Nanobody variants against a Sphingomonas winged helix-turn-helix transcriptional regulator

Target sequence: MPLRNREFELLSHLAAHPGRFVSRSRLLADIWGLAFDPGTNVVAVHISNLRAKLDRPFAYSMIEGAKGLGYRLNAV

Starting nanobody, numbered sequentially along the chain: QVQLVESGGGSVQAGGSLRLSCAASGNTSGIVLMGWFRQGPGKEREGVASILVFAGLPYYTDSVKGRFTISQDNAKNTIYLQMNSLKPEDTAMYFCAGLSPAGIASPDPGLFDYWGRGTQVTVSS

Predicted starting complex, target first:
């Protein structure tokens, strides 16, 4: 069984509305298909993996997180 | 497979401008991010600018923000780096790089899937 590319799904989801925060609950529902919050850090782990590819090589923050708001792709 | 070919490098005096091009060929429909890296004498390679090609969103390091502009021409599968107000510190070999969805999922963080051979930029004072 091939693994789903959760990092690419996250990136695509955030890129649909640059600059707008997407809540943790929305990401769990839309990417993982979870109607409830299981109390895991799965979103944060996948965001961290994504940042390692997109942000760290360039020393800037393409992806921003804010407590209570979720995550966004920074608009230029 | 994807091939990246840079062009537009050269020598210029401080304050001058150069425009780099990176043409992508092959199976390019899956590239999600393209970027420019540079490596100066005795230094580690560092990212300069990137663009999310499927969204047209550009990003820059602080050292080049306001001076460099990354852009794309989707019809030609080409990205550009317009470099204005060049400084001697910008002297480096500039590399084009590309990241695919498979590369995003790869366990090897920080590595891009595709790299060009580089083009030299030399800025004299």
């Amino acid at each position: 069984m091939p693994l789903r590319n959760r990092e690419f799904e996250l990136l695509s989801h955030l890129a649909a509305h640059p600059g707008r925060f997407v809540s943790r609950s929305r990401l769990l529902a839309d990417i993982w298909g979870l109607a409830f919050d299981p109390g895991t850090n799965v979103v944060a782990v996948h965001i961290s993996n994504l940042r390692a590819k997109l942000d760290r090589p360039f020393a800037y923050s393409m992806i921003e997180g804010a407590k209570g708001l979720g995550y966004r792709l920074n608009a230029v | 497979q994807v091939q990246l070919v840079e062009s537009g490098g050269g020598s210029v005096q401080a304050g001058g401008s150069l425009r780099l091009s990176c043409a992508a060929s092959g199976n390019t429909s899956g590239i999600v991010l393209m970027g420019w890296f540079r490596q100066g004498p005795g230094k580690e390679r560092e990212g300069v600018a990137s663009i999310l090609v499927f969204a047209g969103l550009p990003y820059y390091t602080d050292s080049v923000k306001g001076r460099f502009t990354i852009s794309q021409d989707n019809a030609k599968n080409t990205i550009y780096l317009q470099m204005n107000s060049l400084k001697p510190e910008d002297t480096a070999m500039y590399f084009c790089a590309g990241l695919s969805p498979a590369g995003i999922a790869s366990p090897d963080p920080g590595l891009f899937d595709y790299w060009g051979r580089g083009t030299q930029v030399t800025v004299s004072s």

All structures and effects on binding here are a model's predictions, not measurements.

1. P58L/I104N was predicted to bind worse than the starting nanobody. In CDR2, Pro58 had rested on target Val76, which leucine only grazed. In CDR3, Ile104 had packed against target Glu7, while asparagine found no steady partner. Backbone hydrogen bonds from nearby Pro101 and Gly103 to target Asn5 and Lys53 also disappeared, suggesting a loosened loop.

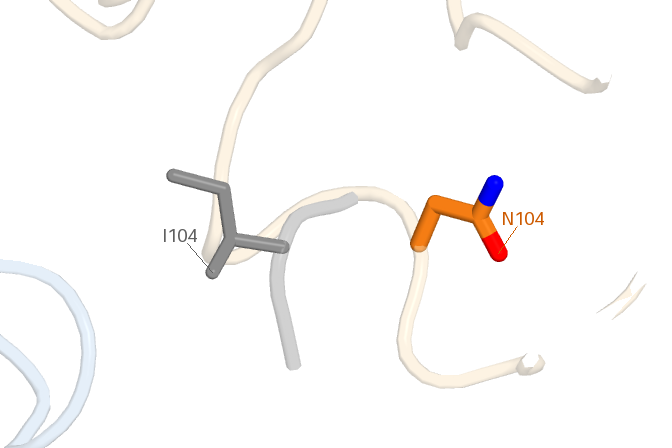
I104N with the old binder laid onto the new pose, the old side chain gray and the new one orange; target residues, blue in close-ups, are too distant to be drawn. Here and below, any dashes link polar atoms that lie close in one sampled model; a bond that most other predictions lack is treated as absent in the text.

2. G35I sent computed binding far down. Gly35, at the end of CDR1, had lain just within reach of target Phe58, and with isoleucine the model could not place the nanobody reliably. A branched side chain may not fit where glycine had left room.

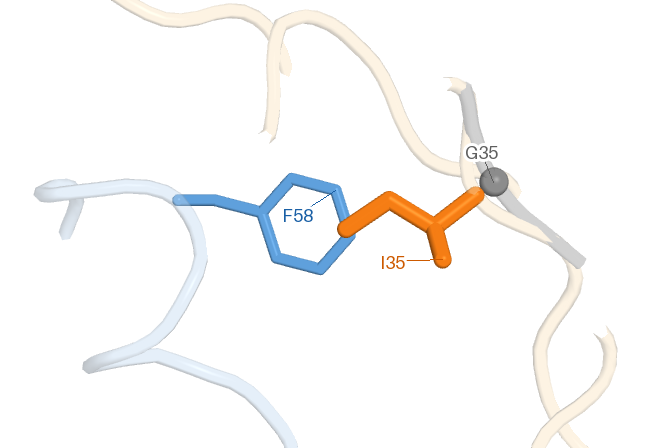
G35I beside target Phe58, with the variant laid onto the earlier pose.

3. V32L/Y59L was predicted to weaken binding greatly, and no trustworthy complex emerged. Val32 in CDR1 had packed on target Phe8. Tyr59 in CDR2 had lain against target Tyr60 and Met62 and hydrogen bonded to the backbone of Asn74. Leucine offers neither ring nor hydroxyl, though either edit could have been responsible.

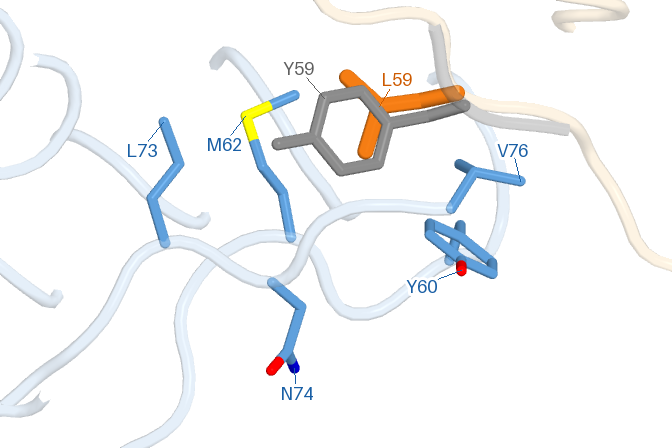
Y59L with target Tyr60, Met62 and Asn74.

4. With P101V/A105S, predicted binding was improved, and this variant became the parent sequence. Val101 in CDR3 kept proline's packing on target Phe8 and its backbone hydrogen bond to target Asn5. Ser105 brushed target Glu7 as well as Asn5, while Ser106 lost its backbone bond to target Lys53. These contacts do not explain the gain.

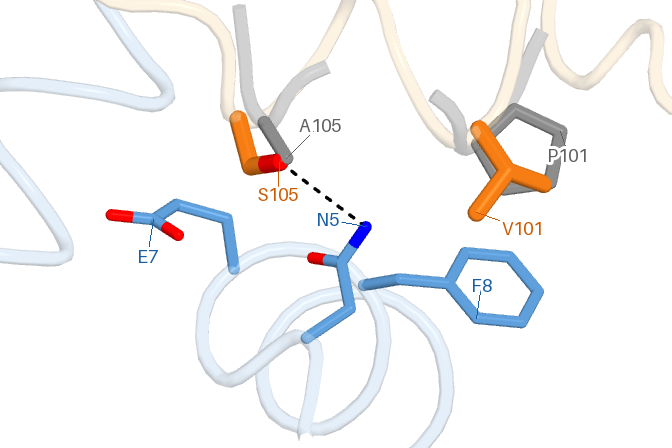
P101V/A105S with target Asn5, Glu7 and Phe8.

5. L52Y/F54Y was predicted to bind worse than the new parent sequence. In CDR2, Phe54 had covered Phe8, Leu11, Ser12 and Ala15 on a target helix, but tyrosine kept only Phe8. Tyr52 retained target Leu11 and traded Met62 for Ala15. Despite new contacts elsewhere, this largely nonpolar patch may have been a poor place for added bulk and hydroxyls.

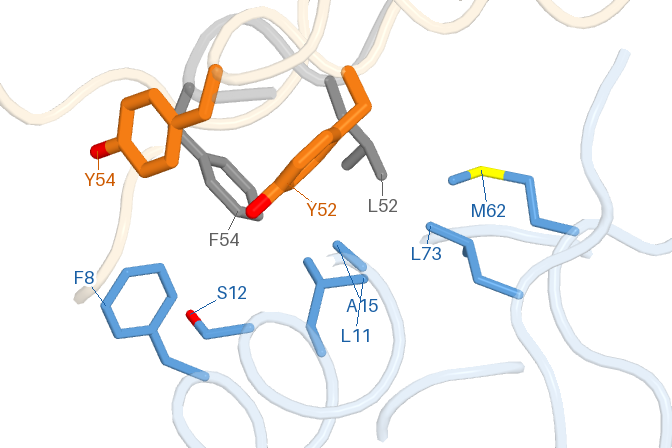
L52Y/F54Y with target Phe8, Leu11, Ser12, Ala15 and Met62.

6. For G35V/Y59I, computed binding went down sharply. Ile59 packed on target Met62 and Ala75 but lost tyrosine's hold on Tyr60 and the Asn74 backbone. Val35 only skimmed target Phe58, from which the binder's Phe37 and Phe112 came away, and Ser50 lost its hydrogen bond to target Tyr60. Either edit might have unseated this target loop.

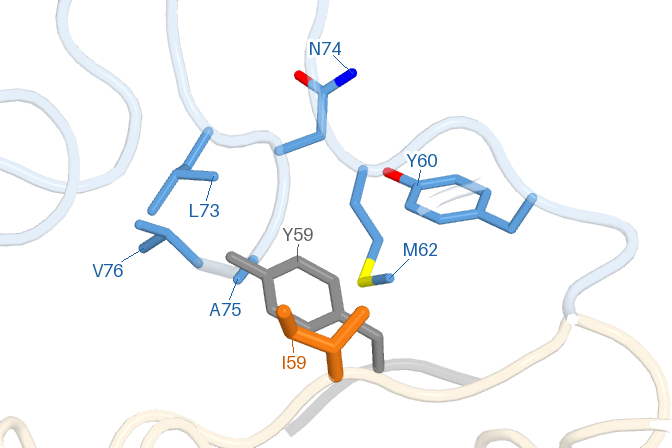
Y59I with target Tyr60, Met62, Asn74 and Ala75.

7. S50F greatly reduced predicted binding and left the docking uncertain. Ser50, at the start of CDR2, had sat against target Phe58 and hydrogen bonded to target Tyr60. Phenylalanine cannot make that bond and was probably too large for a site already flanked by rings.

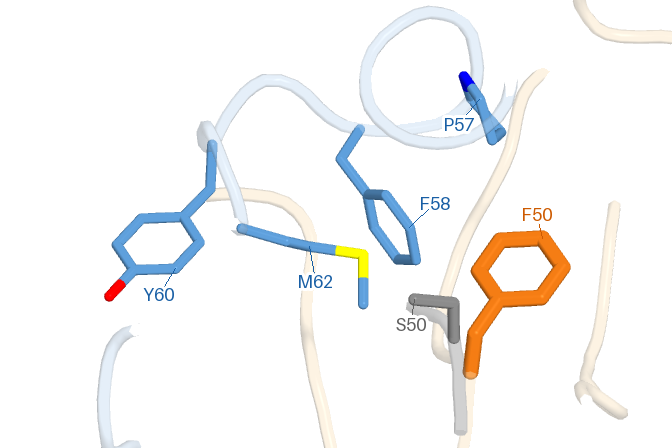
S50F with target Pro57, Phe58, Tyr60 and Met62.

8. L57P was predicted to weaken binding. Leu57 in CDR2 had reached target Pro18, whereas proline only grazed target Val76. Leu52 picked up target Leu73, but that apparently did not make up for the shorter reach at position 57.

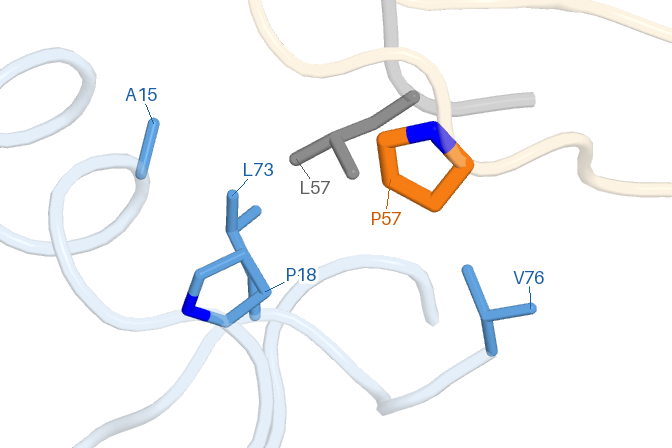
L57P with target Ala15, Pro18, Leu73 and Val76.

9. F54Y/Y59D was predicted to bind much worse, with no dependable pose. It added a hydroxyl to the ring facing target Phe8, Leu11 and Ala15, and put a short, charged side chain where Tyr59 had covered target Tyr60 and Met62. Burying polar groups without partners is costly, which could apply to either edit.

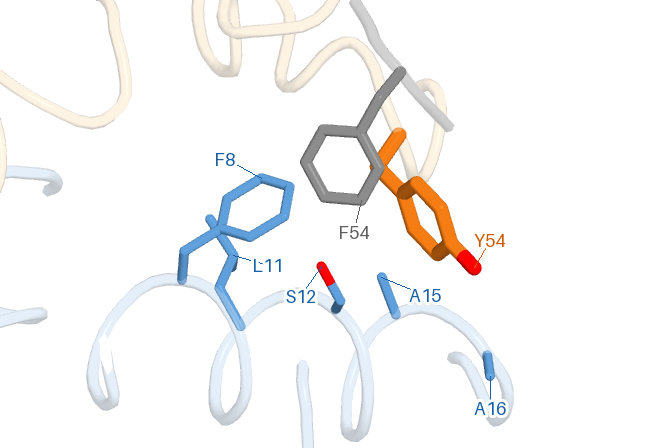
F54Y with target Phe8, Leu11, Ser12 and Ala15.

10. P58V/I104G lowered computed binding steeply. Valine loosened Pro58's contact with target Val76. Ile104 had lightly touched target Asn5, Glu7, Phe8, Leu11, Leu50 and Lys53, but glycine stayed near only Asn5, and Gly103 lost its backbone bond to target Lys53. Removing the side chain probably left a gap between the target's helices, though the two edits' effects were not separated.

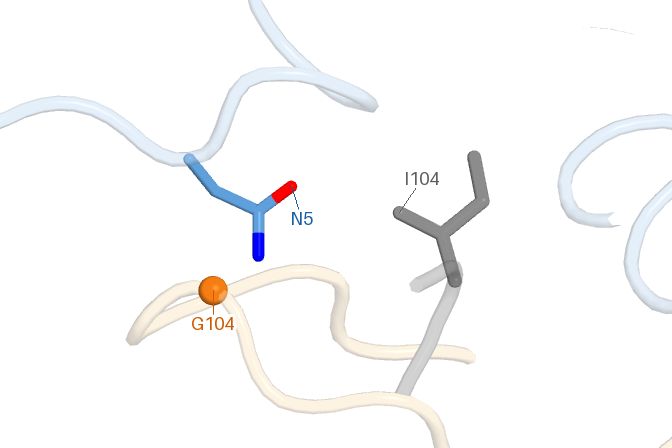
I104G near target Asn5, with the old binder laid onto the new pose.

11. Predicted binding was reduced by G103P. Gly103's backbone hydrogen bond to target Lys53 vanished, and proline made no lasting contact. The backbone bonds from Val101 to target Asn5 and from Asp108 to target Lys53 went too. Proline restricts the backbone and lacks an amide hydrogen, so it plausibly reshaped CDR3.

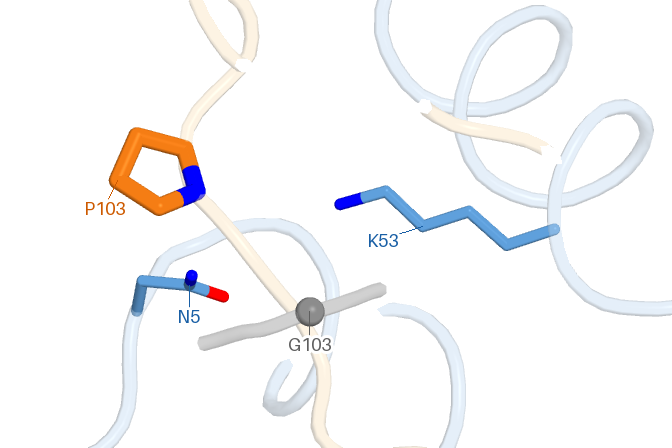
G103P near target Asn5 and Lys53, with the old binder laid onto the new pose.

12. L57Y/S106T was predicted to strengthen binding and became the parent sequence. Tyr57 kept leucine's contact with target Pro18, added packing on Ala15 and Leu73, and hydrogen bonded to the Ala15 backbone, as suits a long ring with a polar tip. Thr106 hydrogen bonded to target Lys53, which serine had only brushed. Ser105 also gained a bond to target Glu7, and Leu52 reached target Leu73. Either edit, or both, could have helped.

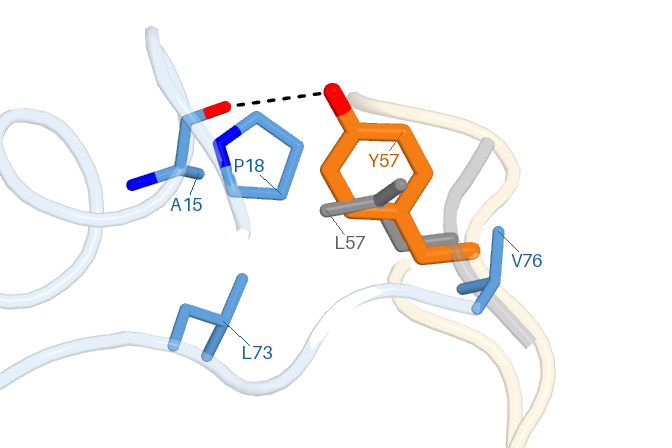
L57Y with target Ala15, Pro18, Leu73 and Val76.

13. With L52H/I104R, computed binding went far down and the model settled on no convincing arrangement. Leu52 had packed among target Leu11, Met62 and Leu73, likely poor company for a polar histidine. Arg104 might have seemed a match for target Glu7, against which isoleucine had packed, but that site also bordered hydrophobic residues and target Lys53.

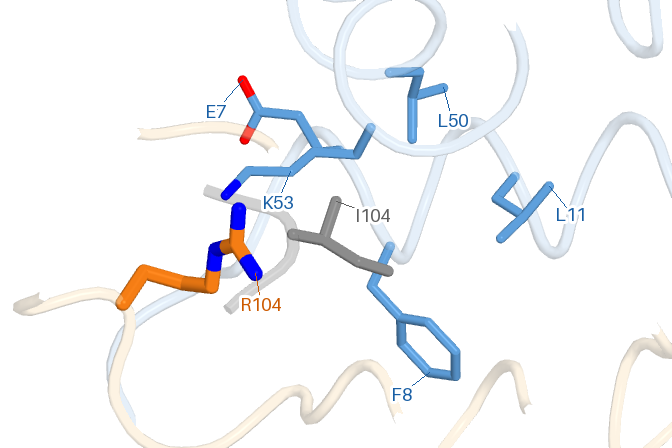
I104R with target Glu7, Phe8, Leu11, Leu50 and Lys53, the variant laid onto the earlier pose.

14. F112V was predicted to bind worse. Phe112 in CDR3 had packed against target Phe58, which valine seemed too short to reach. Leu111 gained packing on target Pro57 but lost its backbone bond to target Lys53. Hydrogen bonds from framework Gly47 to the target Pro57 backbone and from Ser105 to target Glu7 also broke.

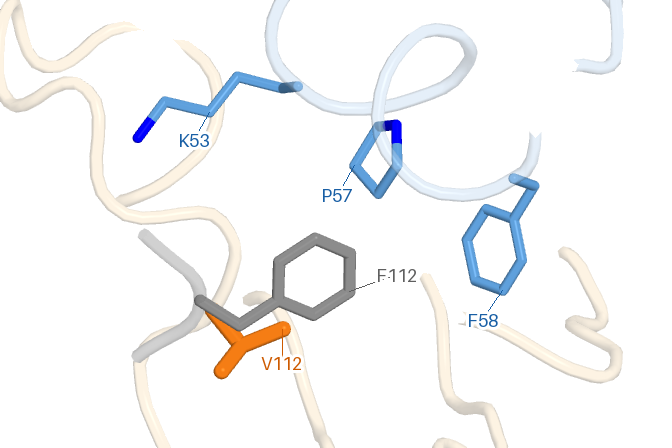
F112V with target Lys53, Pro57 and Phe58.

15. Y59W/I104L reduced predicted binding. Trp59 kept tyrosine's packing on target Tyr60, Met62 and Val76 and added Leu73, but lost the hydrogen bond to the Asn74 backbone. The larger ring may also have displaced Leu52, which left target Met62 and Leu73. Leu104 added target Phe8 to isoleucine's contact with Glu7.

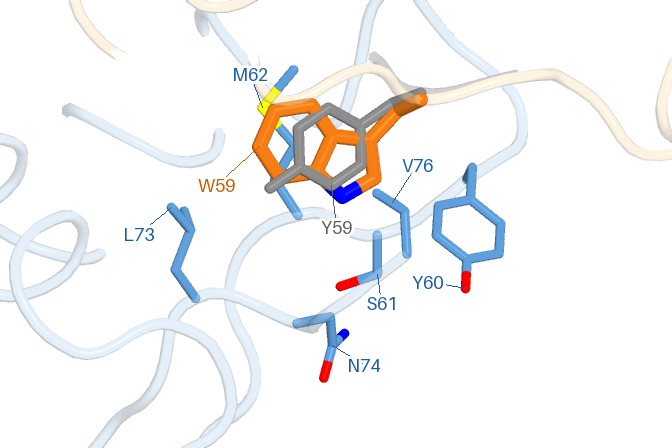
Y59W with target Tyr60, Met62, Leu73, Asn74 and Val76.

16. Y57L/P109R was predicted to weaken binding. Restoring Leu57 kept target Pro18 but gave up the packing on Ala15 and Leu73 and the bond to the Ala15 backbone. In CDR3, Pro109 had rested on target Ala52, while arginine found no stable partner. Either loss could have mattered.

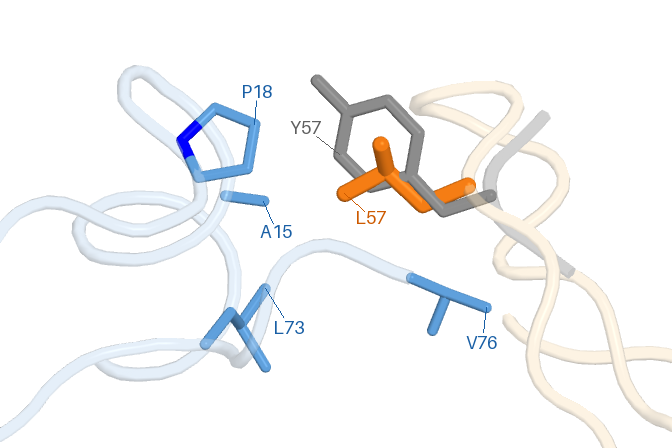
Y57L with target Ala15, Pro18 and Leu73.

17. I104L alone raised computed binding and was carried into the parent sequence. Isoleucine had packed on target Glu7, and leucine extended this to Phe8 and Leu50, while Leu33 in CDR1 gained target Leu54. Branching one carbon farther out apparently fitted the same hydrophobic bulk better between the helices. This result also pointed to Y59W as the harmful edit in variant 15.

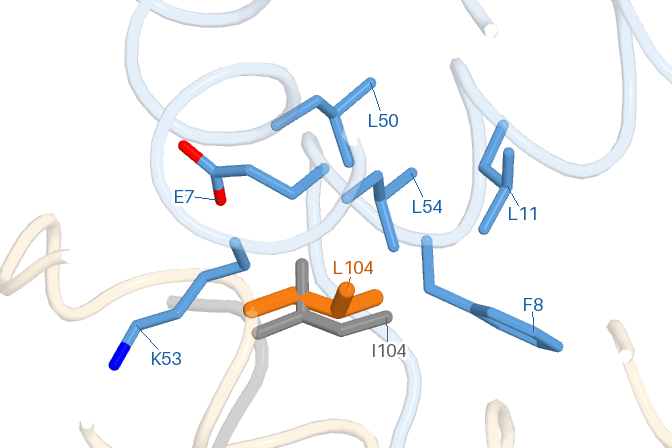
I104L with target Glu7, Phe8, Leu50 and Leu54.

18. L52I/L104W was predicted to bind far worse. Ile52 held target Met62 and Leu73 but lost Leu11. Trp104 kept none of leucine's packing, and the hydrogen bonds from Val101 to target Asn5 and from Ser105 to target Asn5 and Glu7 disappeared. Tryptophan was probably too large and pushed CDR3 away, although L52I may have contributed.

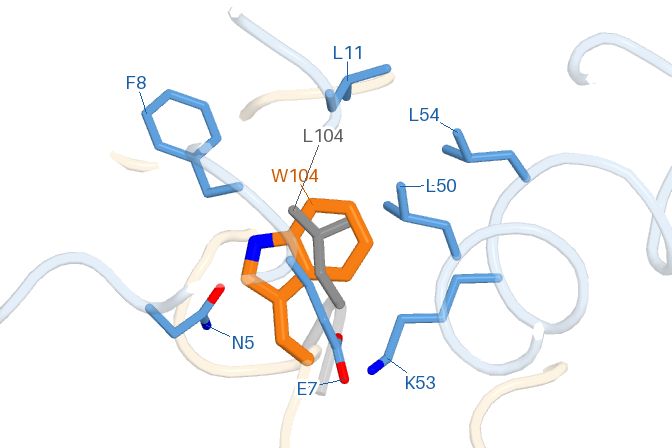
L104W with target Asn5, Glu7, Phe8 and Leu50.

19. With Y57S, computed binding went down. Serine only skimmed target Val76, losing tyrosine's packing on Ala15, Pro18 and Leu73 and its bond to the Ala15 backbone. Phe54 also slipped off target Phe8. A hydroxyl was apparently not enough without the ring to fill the space and carry it to its partner.

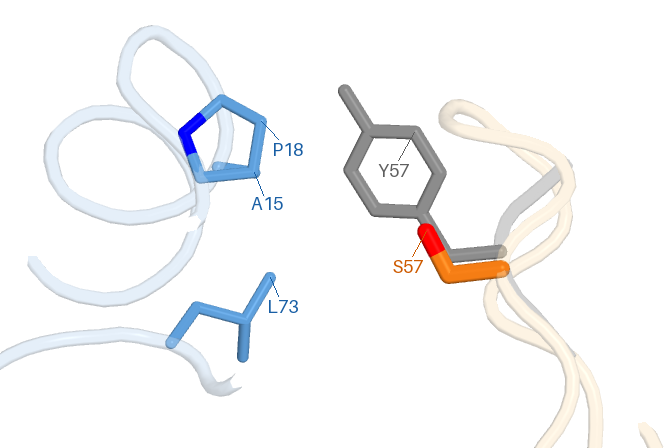
Y57S with target Ala15, Pro18 and Leu73.

The best design was variant 17, carrying L57Y/P101V/I104L/A105S/S106T. It was predicted to bind far better than the starting nanobody, with moderate confidence in the modelled interface.

Its sequence: QVQLVESGGGSVQAGGSLRLSCAASGNTSGIVLMGWFRQGPGKEREGVASILVFAGYPYYTDSVKGRFTISQDNAKNTIYLQMNSLKPEDTAMYFCAGLSVAGLSTPDPGLFDYWGRGTQVTVSS

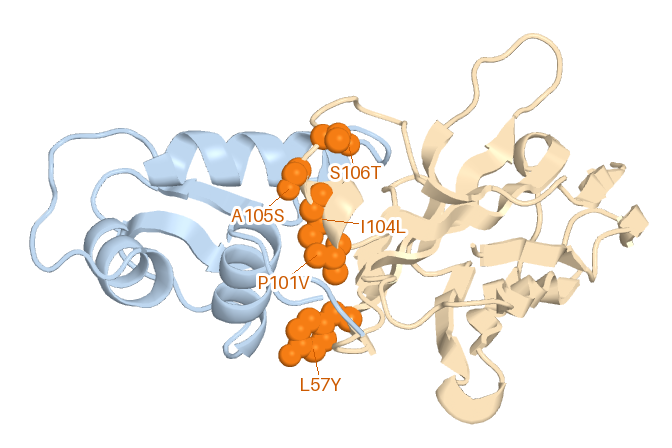
The final complex, with the target pale blue, the binder pale orange and side chains that differ from the start as orange spheres.

For this target, the predictions favored a CDR2 with Leu52 and Phe54 on the nonpolar surface around target Phe8, Leu11, Ala15 and Met62, and Pro58 against target Val76. Tyrosines suited positions 57 and 59, where each combined ring packing with a hydrogen bond to the target backbone, at Ala15 and Asn74 respectively. Around target Phe58, they favored the rings of Phe37 and Phe112 alongside small residues, Gly35 and Ser50, with the serine bonding to target Tyr60.

In CDR3, the predictions favored a medium-sized hydrophobic side chain at 104, leucine over isoleucine, between target Glu7, Phe8 and Leu50. Around it, they favored keeping Gly103 and the loop's hydrogen bonds to target Asn5, Glu7 and Lys53. Val101, Ser105 and Thr106 took part in these, though none was tested alone.

They disfavored bulk at 35 or 50, proline at 57 or 103, and smaller side chains at 57 or 112. Every variant that replaced Leu52, Phe54, Pro58 or Tyr59, or made 104 polar, tiny or very large, was also predicted to bind worse, but those edits came in pairs, so the individual verdicts are less certain.